# Minibinder variants against the CID domain of human Pcf11

An exposed methionine, with hydrophobic neighbours and charged residues to either side, marked the helical site examined here on the CID domain of human pre-mRNA cleavage complex 2 protein Pcf11. All structures and binding outcomes below were predicted by computation, not measured in a laboratory.

Target sequence: AREDACRDYQSSLEDLTFNSKPHINMLTILAEENLPFAKEIVSLIEAQTAKAPSSEKLPVMYLMDSIVKNVGREYLTAFTKNLVATFICVFEKVDENTRKSLFKLRSTWDEIFPLKKLYALDVRVNSLD

Starting minibinder, 63 residues: SVEKVLRENRPTLRKRAPKLLNLNPGASAEDREIFLRLYFRAFSEEDQKALVKLFNKEIEELQ

Modelled complex:
């Protein structure tokens, strides 16, 4: 059951190559359906941000955002753990227009992720300029 | 059969319809169809068409 759920999620996640709202919403609902496997699904999403081509990284970040805002619960805790590393890995590897989109995404997180994590994130982002 | 597929999936569609509306207020019929075909991608094209039609009917009843 766990292996099947993760395999199915990963397969559809790898096909998320652009900002497709229906695709992101489908993956968000699947994440909720697979809440018991939240740590594994978060690991798949984090791995996808790292391995996806630069042009395909932003849709995966939008998926993370959708899951924390619309499902929350165990996903919020799990994504928070590596939030800074995940965001920075993407930020370093994308173009300026994508960085602007990442700043807009960050601007929506003040009441979502812990402030200490967001301060650490902001310090790291400022140092990379 | 299509009838079996619809019967087996109607409760799931009824459960999911409000959540989809909340995630996509004002979603187009095209966006809903894309979502559903991704969600039911293991089903045949004929069954996917029937499930899309059923979902759209359920959405109309909620609105």
């Amino acid at each position: 059951a766990r292996e099947d759920a993760c395999r199915d999620y990963q397969s559809s996640l790898e096909d998320l190559t652009f900002n497709s709202k229906p695709h992101i919403n489908m993956l968000t609902i699947l994440a909720e359906e697979n809440l018991p496997f939240a740590k594994e699904i978060v690991s798949l999403i984090e791995a996808q941000t790292a391995k996806a081509p630069s042009s395909e990284k932003l849709p995966v970040m939008y998926l993370m955002d959708s899951i924390v805002k619309n499902v929350g619960r165990e996903y919020l805790t799990a994504f928070t753990k590596n939030l800074v590393a995940t965001f920075i890995c993407v930020f370093e590897k994308v173009d300026e227009n994508t960085r602007k989109s990442l700043f807009k995404l960050r601007s929506t997180w003040d009441e979502i992720f812990p402030l200490k994590k967001l301060y650490a994130l902001d310090v790291r982002v400022n140092s990379l300029d | 059969s299509v009838e079996k597929v619809l019967r087996e999936n109607r409760p799931t569609l009824r459960k999911r319809a409000p959540k989809l509306l909340n995630l996509n207020p004002g979603a187009s019929a095209e966006d809903r169809e894309i979502f559903l075909r991704l969600y039911f991608r293991a089903f045949s094209e004929e069954d996917q068409k029937a499930l899309v039609k059923l979902f759209n009917k359920e959405i109309e009843e909620l609105q």

Each round applied mutations to the template, meaning the best binder so far, and was judged against it.

## Round 1

The mutations were Y to F at position 39, in the binder's second helix, and R to I at position 41, in a loop. The starting design had no reliable placement on the target, so the original contacts were unknown. By the model, the variant was less likely to bind. Removing a hydroxyl and a positive charge left its placement unresolved.

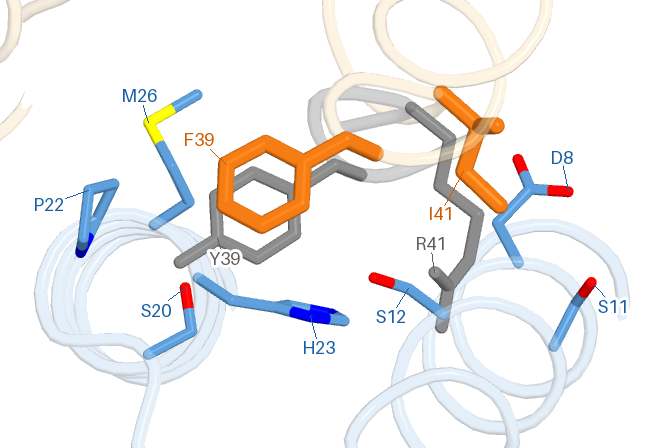
Y to F at position 39 and R to I at position 41, old binder overlaid on the new pose, with old side chains gray, new ones orange and target residues, including S12, H23 and M26, blue. The close-ups each come from a single predicted structure, whose polar contacts are dashed; some don't hold up in repeat predictions, and the text doesn't count them.

## Round 2

The second helix received I to F at position 34 and L to H at position 38, where contacts were likewise undefined. The model rated this variant as probably less likely to bind. Neither new ring could be placed dependably, leaving the cause open.

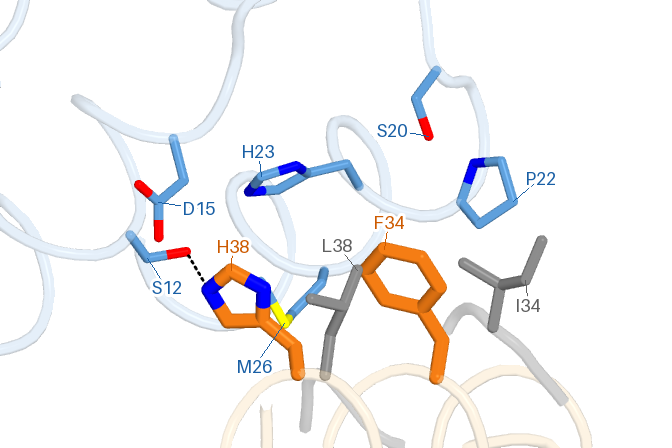
I to F at position 34 and L to H at position 38, with target P22, H23 and M26.

## Round 3

A single mutation, L to F at position 38, enlarged a side chain with no assigned partner. Binding became less likely in the model. The pose remained uncertain and offered no explanation.

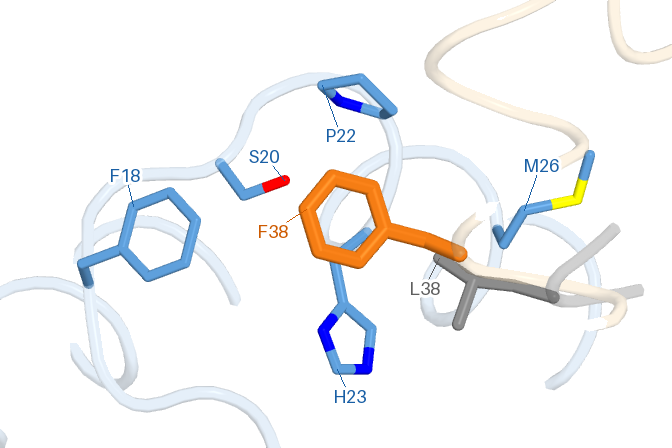
L to F at position 38, with target F18, P22, H23 and M26.

## Round 4

F to V at position 35, in the second helix, accompanied R to T at position 41, both at sites without known contacts. The result was less likely to bind, by the model. Both side chains had shrunk, but without a settled pose neither could be blamed.

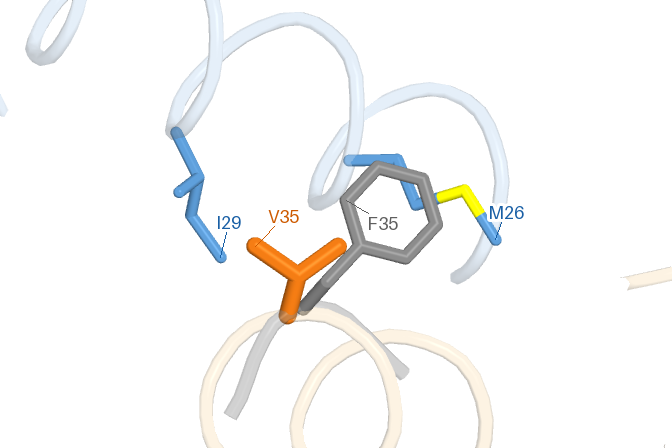
F to V at position 35, old binder overlaid on the new pose, with target M26 and I29.

## Round 5

L to H at position 23, in the first helix, was paired with Y to N at position 39. Neither original residue had established partners. The model judged binding less likely. Reduced hydrophobic surface may have mattered, although no trustworthy pose supported that reading.

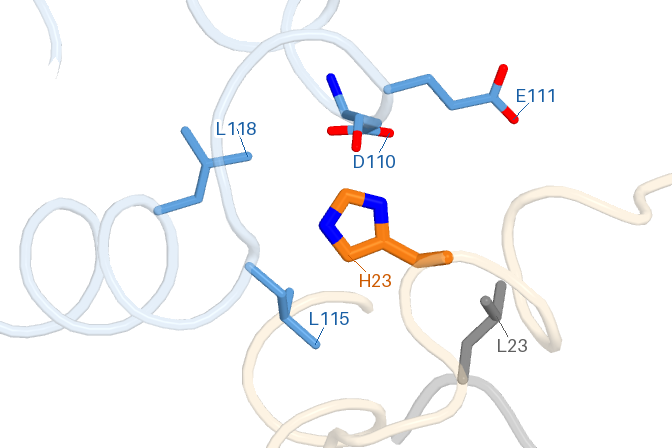
L to H at position 23, old binder overlaid on the new pose, with target D110, E111, L115 and L118.

## Round 6

Two loop residues with undefined contacts changed: N to D at position 24 and R to K at position 41. By the model, this variant was far more likely to bind, and it became the template.

The binder now took a well-defined pose. D24 lay against target K21 and formed a salt bridge with it, while K41 paired with target D15. These complementary charges plausibly anchored the binder, though this round could not apportion the credit.

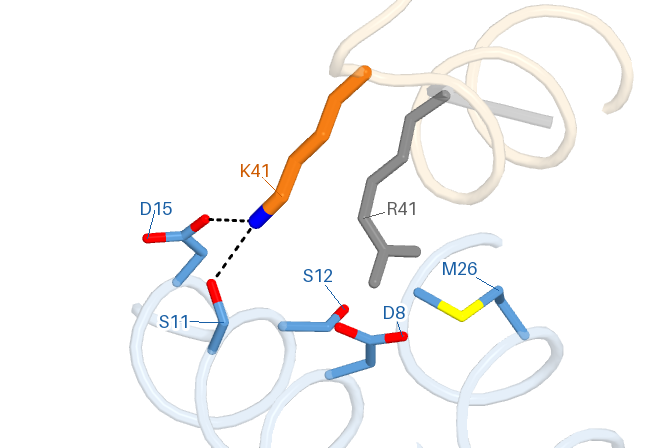
R to K at position 41, with target S11, S12 and D15.

## Round 7

F to T at position 35 was combined with K to V at position 41. F35 had rested on target N25, M26 and I29, and K41 had bridged to target D15. Binding was far less likely, by the model, and the defined pose disappeared. Losing the aromatic packing, the charge pair or both could have been responsible.

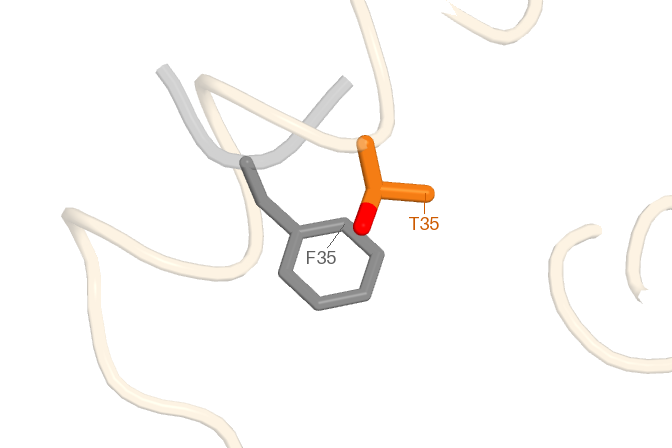
F to T at position 35, old binder overlaid on the new pose, with no target residue near enough to draw.

## Round 8

K to H at position 19 replaced a first-helix lysine that touched target I29 and formed salt bridges with target E32 and E33. The model found the variant far less likely to bind.

H19 contacted I29 and E32 and hydrogen-bonded to the latter, but made no salt bridge. Binder R16 and Y39 gained contacts with E33, while L23 lost target T28. A shorter, mostly neutral histidine probably suited this acidic patch poorly.

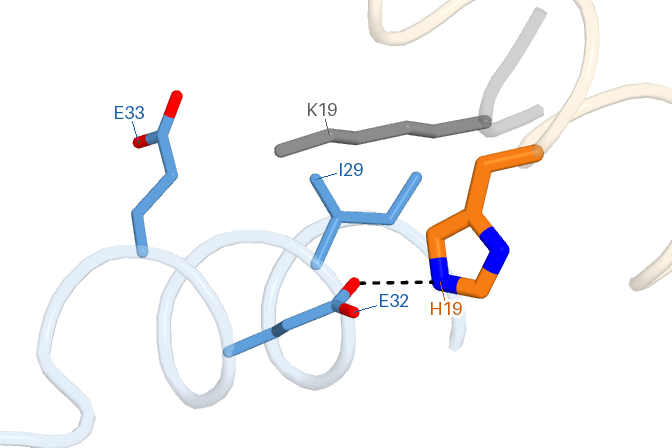
K to H at position 19, with target I29, E32 and E33.

## Round 9

D to N at position 24 exchanged the carboxylate paired with target K21 for a similarly sized amide. This left the design far less likely to bind, by the model, and it could no longer be placed reliably. K41 was still present, so it was insufficient alone, and the negative charge at position 24 appeared central to the gain in round 6.

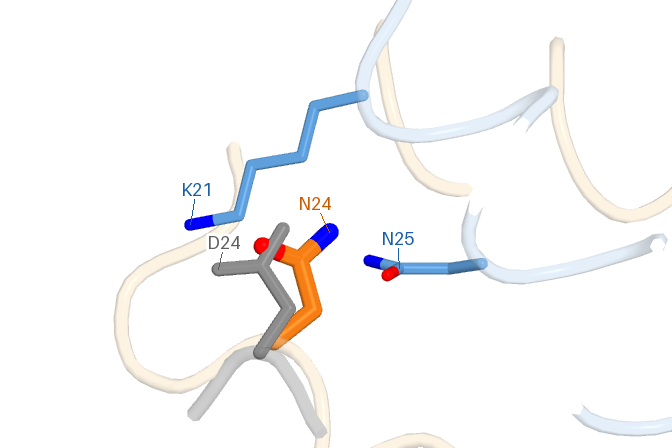
D to N at position 24, with target K21 and N25.

## Round 10

A to K at position 42 altered a loop residue that had no persistent target contact. The variant was about as likely to bind, by the model, and the template was retained. K42 formed a salt bridge with target D8, while binder L38 lost contact with target M26. These changes may have cancelled, or the new bridge may have been worth little.

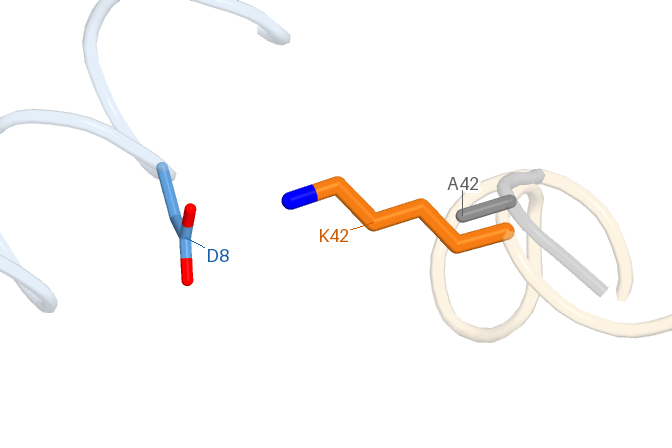
A to K at position 42, with target D8.

## Round 11

R to K at position 7, in the first helix, came with D to N at position 24. R7 had no lasting target partner, whereas D24 engaged target K21. In the model, binding became far less likely.

K7 remained unengaged, and N24 hydrogen-bonded to target N25 instead. Binder R16 and K19 gained some contacts, but K19 lost target I29 and E33, and L23 lost target T28. Given round 9, the missing charge at position 24 was the likelier cause.

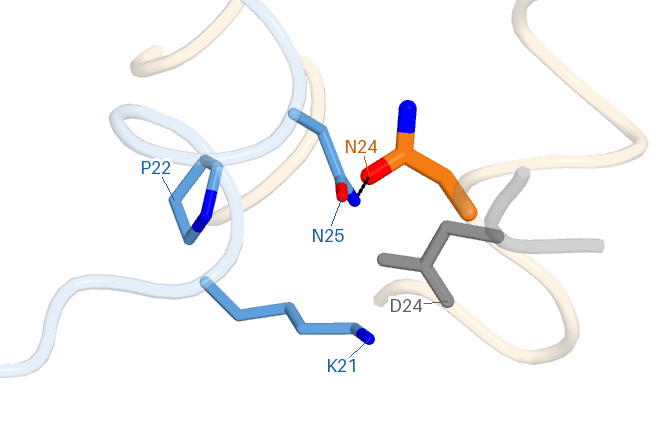
D to N at position 24, with target K21, P22 and N25.

## Round 12

N to R at position 22 changed a first-helix residue lacking any consistent target contact. The variant was slightly more likely to bind, by the model, and became the template. R22 formed a salt bridge with target E32, while binder K19 lost its own bridge to E32 and L38 lost target M26. That trade may explain why the gain was small.

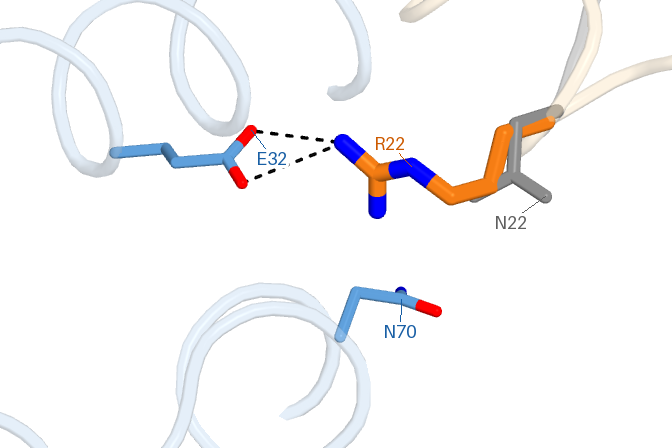
N to R at position 22, with target E32 and N70.

## Round 13

The first helix received L to F at position 20 and R to K at position 22. L20 had grazed target N25 and I29, and R22 had paired with target E32. The modelled likelihood of binding was essentially unchanged, and neither mutation was kept.

F20 only brushed I29, and K22 found no stable partner. Binder K19 switched its bridge from target E33 to E32, and L38 regained target M26, which perhaps compensated.

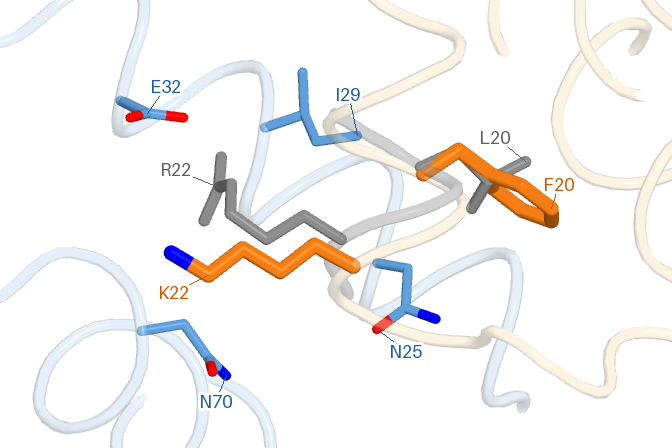
L to F at position 20 and R to K at position 22, with target N25, I29 and E32.

## Round 14

R to I at position 16 replaced a first-helix arginine that lay against target I29 and bridged to target E33. By the model, the variant was more likely to bind, and it became the template.

I16 made only glancing contact with those residues. Elsewhere, binder Y39 hydrogen-bonded to E33, L38 regained target M26, and K19 moved its bridge from E33 to E32. The benefit was therefore probably indirect, with the smaller, uncharged side chain letting other residues settle.

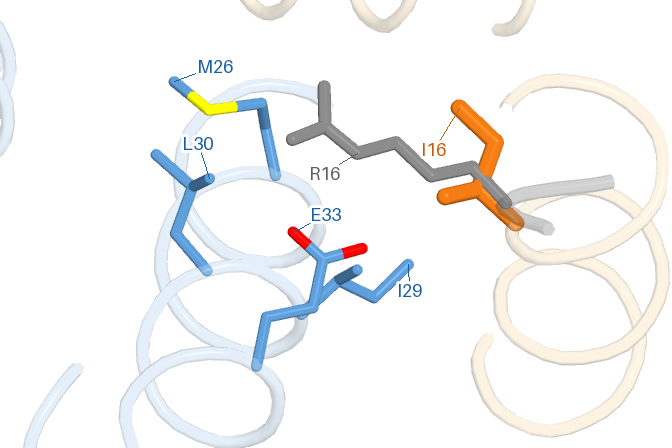
R to I at position 16, with target M26, I29, L30 and E33.

## What the predictions favored

The best design came from round 14. It carried I16, R22, D24 and K41 and, by the model, was far more likely to bind than the start, with a confidently predicted interface.

Final sequence: SVEKVLRENRPTLRKIAPKLLRLDPGASAEDREIFLRLYFKAFSEEDQKALVKLFNKEIEELQ

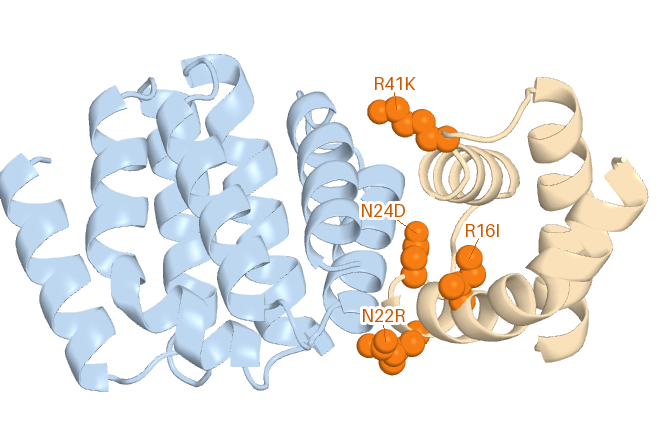
The final complex, with the target pale blue, the binder pale orange and side chains differing from the start as orange spheres.

The predictions favored a hydrophobic centre bordered by complementary charges. Binder L23, F35, L38 and Y39 together covered target M26, I29 and L30, while D31 and I34 met target P22. Variants that altered these hydrophobic residues all fared worse, or probably so, although paired mutations and uncertain poses obscured individual roles.

The clearest preferences were for an acidic side chain at position 24, facing target K21, and lysine at position 19, facing target E32 and E33. Asparagine and histidine, respectively, were the substitutions to avoid. Isoleucine was preferred to arginine at position 16, and arginine at position 22 helped slightly. K41 complemented target D15, though its contribution was never isolated. An extra salt bridge from position 42 brought no predicted gain, suggesting that the placement of charges mattered more than their number.